# Mutating a nanobody against a Shewanella DUF4286 protein

The target was a DUF4286 family protein from Shewanella, possibly one domain of it. Its binding site combined a helix, neighbouring strands and loops, with exposed hydrophobic side chains among polar and charged ones.

Target sequence: MIIYQVDLKIKNEVLVEYLSWLKPHIEKMMTFQGFLNAELCERVDLIDKGFSHFSVIYHLISEVDLQAYFDTYAKAMRDEGSKRFGDACQASRTVYRVNMSIERD

Starting nanobody: DVQLVESGGGLVQPGGSLRLSCAASESISRRSLLAWYRQGPGEQRELVAVIKSNGDQDYADSVKGRFTISRDNAKNMVYLLMSNLRPEDTAVYYCNRLFGSPWGQGTQVTVSS

A model of the two together, with the target as the first chain:
């Protein structure tokens, strides 16, 4: 299990346009091999005047699937956002390997 | 599950005004981003306005300058003041958390001569 996390810092002046674009963009990501689910998370503990903070958390089957996405689709998918929003949206990306999952009985 | 009840819709002439209200059955997080959506005949539901807990807000380009979103966290209410209404604003209007679920029944707004 791999987590691919995209952290987003969005200027409030484009927030509705960005969010309206983001949903179908995430849905397109979910068509790629090995993508299991995605969670759009609002950051609720940060006050950053003029900005909104979100994370998109993707769960993938394997690192091989994530590498295939990076090799094949990632540039085009990242360009969709940067071309439309430029400096109004900043993104950073983090990859985790899940070593253990614990569930409540 | 949060139940949402939208109200305040109706038939109005072009250039008119309406104020939509949304009541939640349970407390929605005071830190959550709240939104109004609309769905026109044969169309997908679209995001119209958002408001953050601190009062920061944004709007779809088609409604900027005409619509105002507001919230009352103590009463679990969100509002949409619509002014200078146009025929293309005709839709069922829904409130929710951003991309939240489930949806209420919505409130119909019809702008016609």
């Amino acid at each position: 299990m791999i987590i691919y996390q995209v952290d987003l810092k969005i200027k409030n002046e484009v927030l509705v346009e960005y969010l309206s674009w983001l949903k179908p963009h995430i849905e397109k990501m979910m068509t790629f091999q090995g993508f299991l689910n995605a969670e759009l998370c609002e950051r609720v503990d940060l006050i950053d005047k003029g900005f909104s903070h979100f994370s998109v958390i993707y769960h993938l089957i394997s690192e091989v699937d994530l590498q295939a996405y990076f090799d094949t689709y990632a540039k085009a998918m990242r360009d969709e956002g940067s071309k439309r929003f430029g400096d109004a949206c900043q993104a950073s990306r983090t990859v985790y390997r899940v070593n253990m999952s614990i569930e409540r009985d | 599950d949060v139940q949402l009840v939208e109200s305040g819709g109706g038939l109005v002439q072009p250039g008119g005004s309406l104020r939509l209200s949304c009541a939640a059955s349970e407390s929605i997080s005071r830190r959550s981003l709240l939104a109004w959506y609309r769905q026109g005949p044969g169309e997908q539901r679209e995001l119209v306005a958002v408001i953050k807990s601190n009062g920061d807000q944004d709007y779809a380009d088609s409604v900027k300058g005409r619509f105002t979103i507001s919230r009352d966290n103590a009463k679990n209410m969100v509002y949409l003041l619509m002014s200078n209404l146009r025929p293309e604003d005709t839709a069922v209007y829904y409130c929710n958390r951003l991309f939240g679920s489930p949806w209420g029944q919505g409130t119909q707004v019809t702008v016609s001569s």

Residues are numbered sequentially along each chain, without an antibody numbering scheme. All structures and outcomes here were predicted by computer, and real binding may differ.

Each mutant was made from, and compared with, the best design so far, called the parent sequence. Mutated positions always belong to the binder.

## K52->R and Q57->T

In CDR2, K52 hydrogen-bonded to target S52 and the backbone of target F51, while Q57 made no steady contact. My read on this pair was a large loss in predicted affinity. The mutant could not be placed reliably on the target. Arginine's bulkier tip may have fitted poorly, though neither mutation was tested alone.

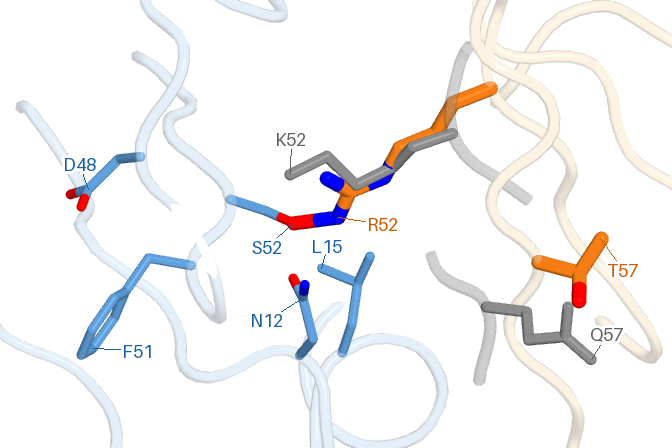
K52->R and Q57->T near target N12, L15, F51 and S52, with old side chains gray, new ones orange and target residues blue. The close-ups each come from a single predicted structure, whose polar contacts are dashed; only those that persist from model to model count as bonds in the text.

## D56->I, Y59->R and L98->A

In CDR2, D56 hydrogen-bonded to target N12 and Y59 grazed target V16. L98, in CDR3, lay against target L19 and F54. For binding, the combination was predicted to be strongly detrimental. No dependable complex emerged, perhaps because alanine left the hydrophobic patch uncovered.

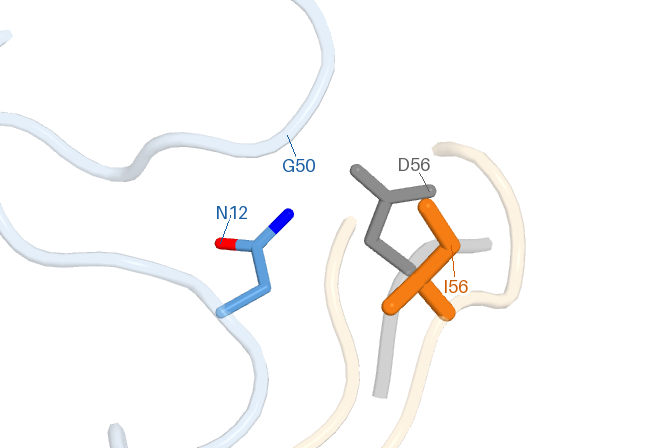
D56->I beside target N12 and G50.

## S32->Y, L33->F and D58->F

In CDR1, S32 brushed target E42, while L33 rested against it and made a backbone hydrogen bond to it. D58, in CDR2, hydrogen-bonded to the backbone of target L15 and V16. The modelled mutant seemed a far weaker binder, with no settled position. The rings may have crowded the interface, and phenylalanine could not replace aspartate's hydrogen bonds.

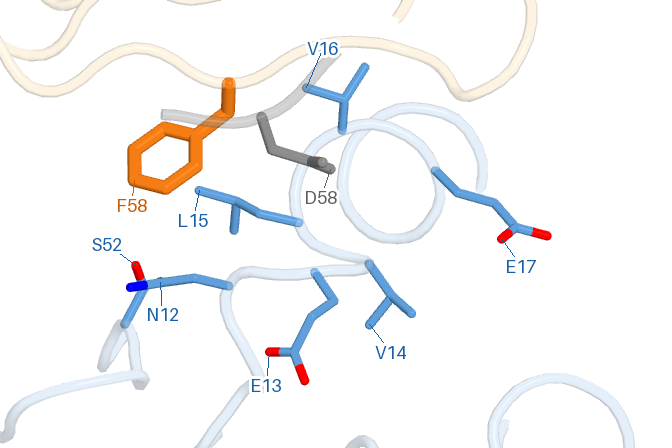
D58->F near target E13, L15 and V16.

## S32->R and D56->S

S32 lay at the edge of target E42, and D56 bonded to target N12. The prediction showed no real difference in affinity, and the parent sequence was retained.

Neither new residue held a steady contact. Binder S53 gained a hydrogen bond to target E42, while binder L33 and K52 lost their bonds involving backbone and binder V50 left target L15. The bond from D56 appeared dispensable here.

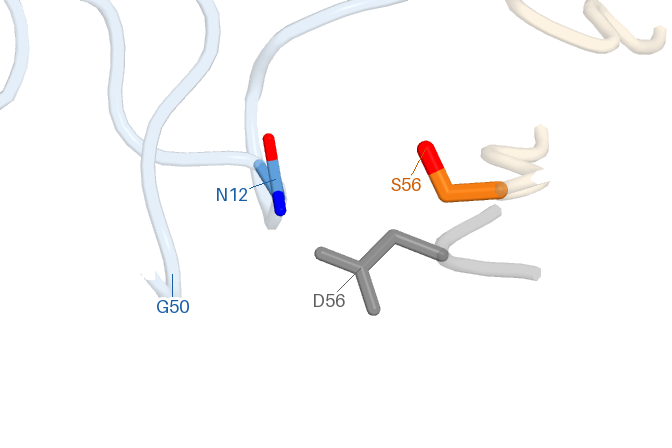
D56->S beside target N12 and G50.

## L33->Q and D58->F

L33 contacted target E42, and D58 held the backbone of target L15 and V16. These mutations were computed to be very harmful to binding, and the arrangement of the complex became uncertain. The recurrence of D58->F cast suspicion on it, although a polar residue at 33 could also have hurt.

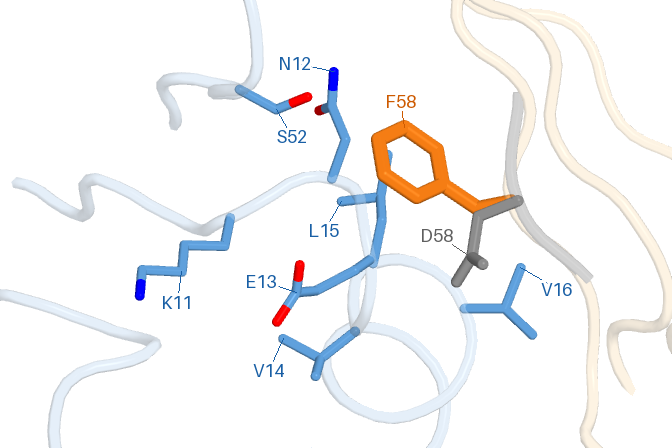
D58->F near target L15 and V16, with the binders superimposed.

## R31->F

R31, in CDR1, leaned against target V44. The modelled mutant seemed a stronger binder and became the parent sequence.

F31 itself had no steady contact. Binder S32 gained a hydrogen bond to target E42 as binder L33 lost its own. The loop may have settled differently, but the contacts did not clearly explain the gain.

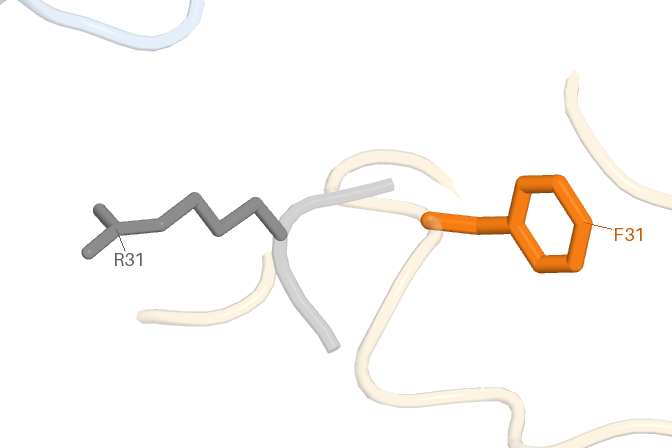
R31->F with the binders superimposed and no target residue close enough to draw.

## D56->N

D56 hydrogen-bonded to target N12. My read on swapping its acid for an amide was a large drop in expected affinity, so the mutation was discarded.

N56 only skimmed target N12. Lost charge or hydrogen bonding was an incomplete explanation, since serine had been tolerated here alongside S32->R.

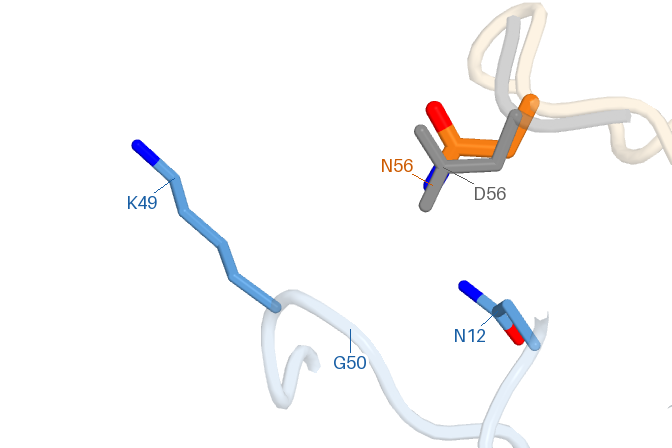
D56->N near target N12, K49 and G50.

## L33->I

L33 now sat against target E42 and F54. As far as predicted binding went, isoleucine was beneficial, and it was carried forward.

I33 touched the same residues. Its branch close to the backbone may have improved the fit or steadied CDR1.

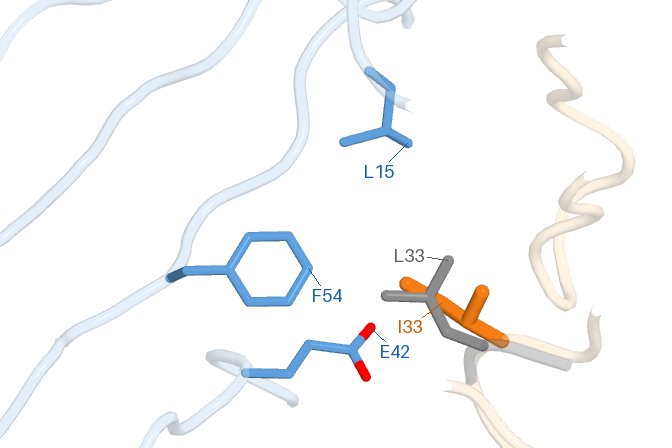
L33->I beside target L15, E42 and F54.

## S32->D, S53->A and D56->I

S32 lightly touched target E42 and V44, and S53, in CDR2, had no lasting contact. D56 now formed a salt bridge with target K49 and hydrogen bonds to target N12 and the target's G50 backbone. In the model this mutant appeared to bind more tightly, and it became the parent sequence.

I56 rested on target N12, while D32 and A53 made no steady contact. Binder F31 reached target V44, and binder K52 formed a salt bridge with target E42, losing its bond to target F51. Binder L47 left target L19, and binder D58 left target N12. The new packing and salt bridge may have outweighed the losses, but no single mutation could be credited.

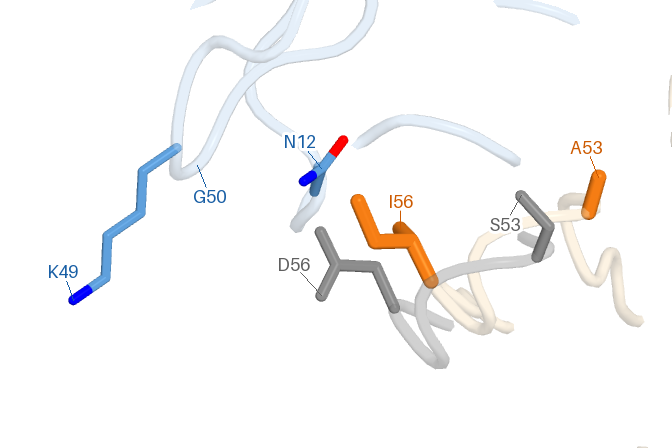
D56->I and S53->A, with target N12, K49 and G50.

## V50->F, K52->Y and F99->I

V50, in CDR2, nestled against target L15 and V16, and K52 bonded to target E42 and S52. F99, in CDR3, covered target L19, K23 and L40. I read the prediction as a steep loss of affinity, with no trustworthy binding mode. Tyrosine removed the salt bridge's positive charge, and the other mutations probably disturbed hydrophobic packing.

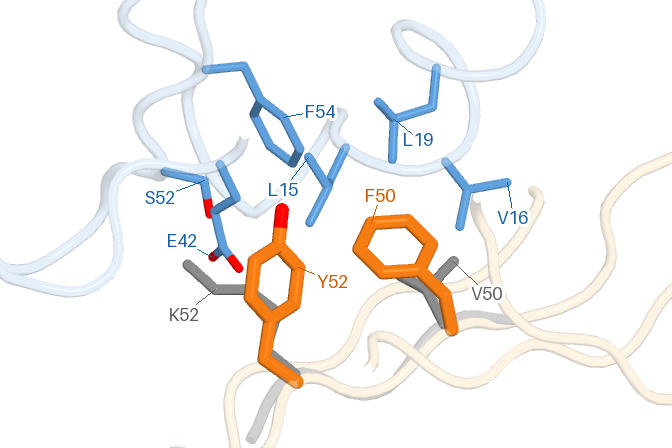
K52->Y and V50->F near target L15, V16, E42 and S52, with the binders superimposed.

## V50->P, D58->E and L98->F

V50 and D58 both met target L15 and V16, D58 also touched target E13, and L98 contacted target L19. The computed effect on binding was severely detrimental, leaving the nanobody's placement unresolved. Proline may have distorted the strand, or glutamate may have been too long to keep aspartate's hydrogen bonds.

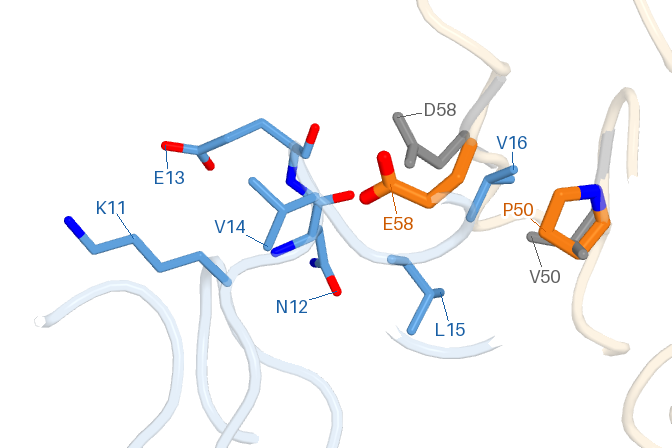
D58->E and V50->P near target E13, L15 and V16, with the binders superimposed.

## G55->D and Y59->H

In CDR2, G55 had no steady contact and Y59 grazed target V16. The modelled mutant was seemingly a stronger binder, and both mutations entered the parent sequence.

D55 stayed clear of the target, and H59 still just reached target V16. Binder K52, however, now packed against target L15 and E42, suggesting an indirect benefit through the shape of CDR2.

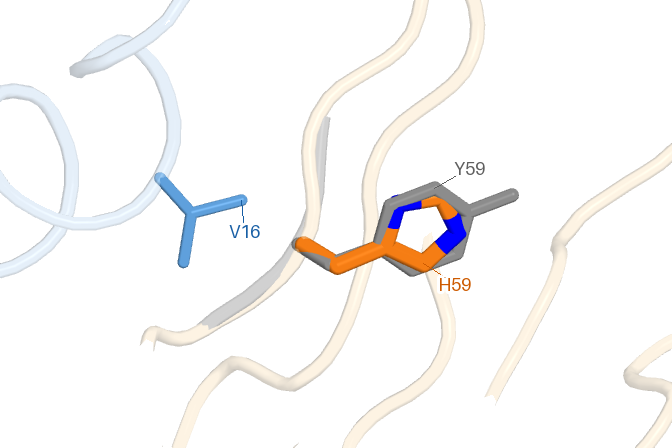
Y59->H beside target V16.

## I56->S and D58->K

I56 lay against target N12, and D58 bonded to the backbone of target L15 and V16. My read was a major loss in predicted affinity, and no reliable complex formed in the model.

Serine at 56 had been tolerated in an earlier background, making D58->K the likelier cause. Aspartate probably accepted hydrogen bonds from exposed backbone NH groups at the start of the target helix, which lysine cannot do.

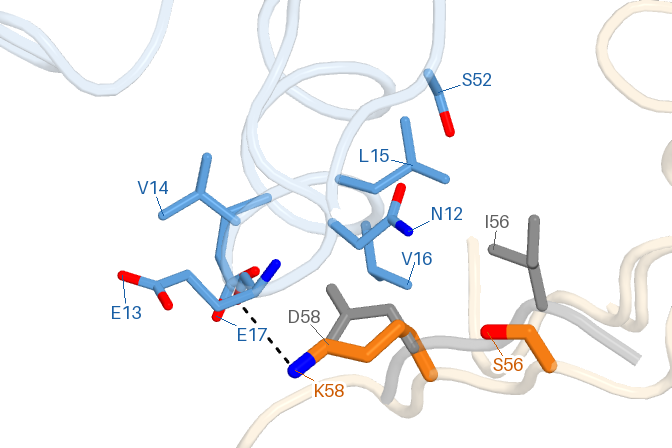
D58->K and I56->S near target N12, L15 and V16.

## I33->A, D58->G and F99->L

I33 contacted target E42 and F54, D58 held the start of the helix, and F99 spanned target L19, K23 and L40. Shrinking them was expected to be highly detrimental to binding. The mutant found no convincing position, plausibly because packing and hydrogen bonds were removed together.

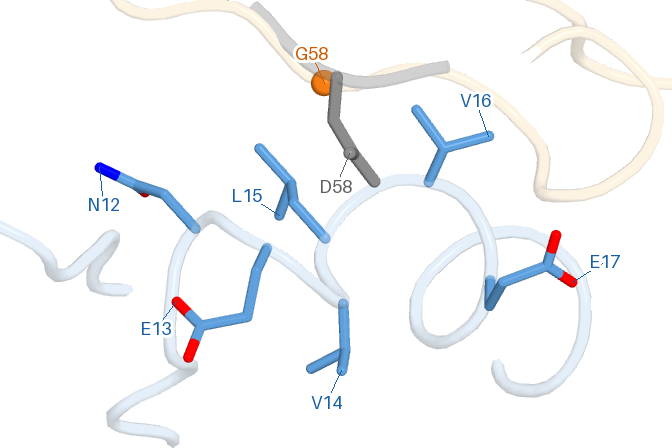
D58->G near target E13, L15 and V16.

## V50->T, L98->M and F99->G

V50 touched target L15 and V16, while L98 and F99 met at target L19. As modelled, the mutant looked a much weaker binder, and its contacts could not be trusted. Losing the ring may have uncovered target L19 and L40, though the other mutations could have contributed.

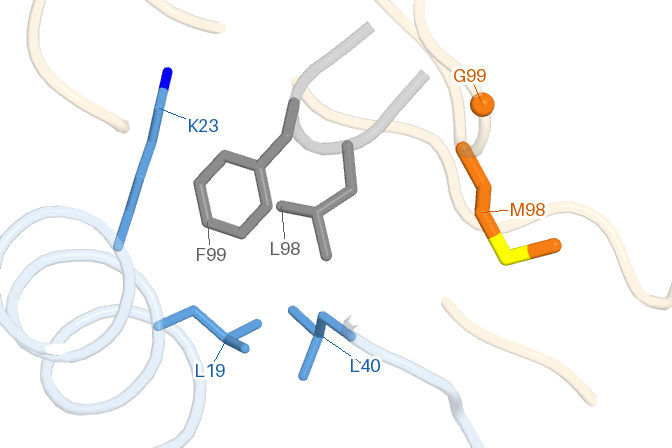
F99->G and L98->M near target L19, K23 and L40, with the binders superimposed.

## F31->L, D58->M and F99->I

F31 rested on target V44, D58 bonded to the target helix's backbone, and F99 lay over target L19, K23 and L40. I took the prediction as a sharp fall in affinity, with no well-defined complex. Methionine probably could not stand in for the carboxylate, and the aliphatic replacements may have covered less surface than the rings.

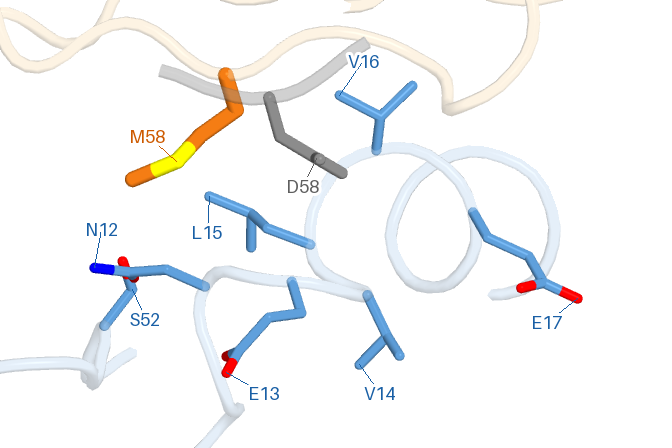
D58->M near target E13, L15 and V16.

## V50->T

V50 sat against target L15 and V16. For binding, this mutation was predicted to be strongly detrimental, and the mutant could not be docked with confidence.

Threonine is nearly valine's shape but has a hydroxyl in place of a methyl, so burying a polar group was the likely cost. This mutation alone might also have accounted for the earlier loss with L98->M and F99->G.

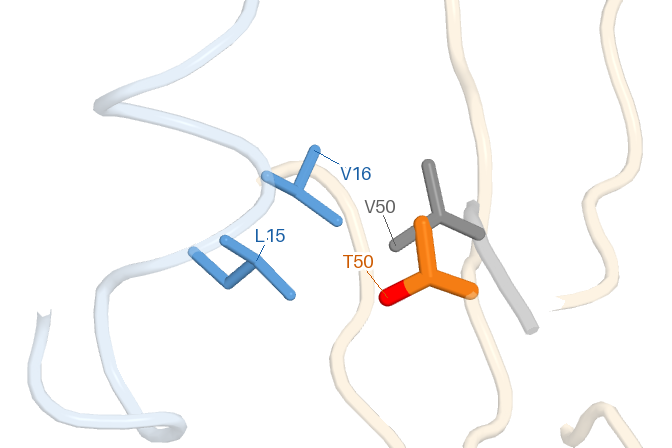
V50->T beside target L15 and V16.

## What the target wants from a binder

The best design was the G55->D and Y59->H mutant, which also carried R31->F, S32->D, L33->I, S53->A and D56->I. It was predicted to bind far better than the start, with a confidently modelled interface.

Final nanobody: DVQLVESGGGLVQPGGSLRLSCAASESISRFDILAWYRQGPGEQRELVAVIKANDIQDHADSVKGRFTISRDNAKNMVYLLMSNLRPEDTAVYYCNRLFGSPWGQGTQVTVSS

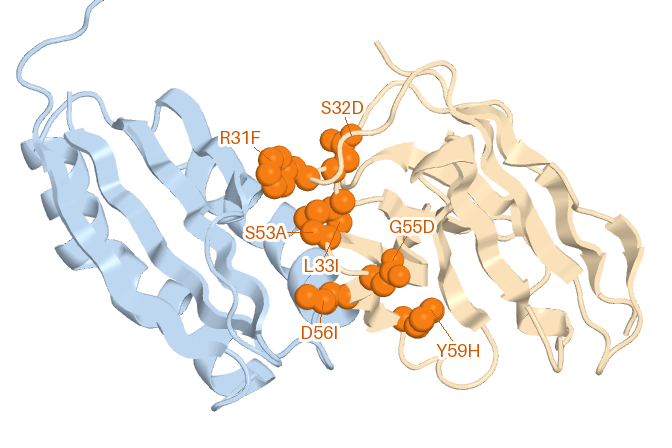
The final complex, with the target pale blue, the binder pale orange and side chains that differ from the start as orange spheres.

The predictions favored hydrophobic cover for the target's helix and strands. Binder V50 and framework L47 met target V16, with V50 also on target L15. Binder L98 and F99 covered target L19, with F99 reaching target K23 and L40. Binder I33 suited target E42 and F54, while binder F31 and I56 rested on target V44 and N12, respectively.

The favored polar anchors were binder D58, a short carboxylate on the backbone of target L15 and V16, and binder K52, a positive charge bonding to target E42 and S52. Framework K64 added a hydrogen bond to the backbone of target E13. Binder D61 remained near the like-charged target E17, a possible repulsion that went untested.

The predictions argued most directly against threonine at binder position 50 and asparagine at 56. Every mutant that replaced binder K52, D58, L98 or F99 also fared far worse, so the models favored keeping them, although none was mutated alone.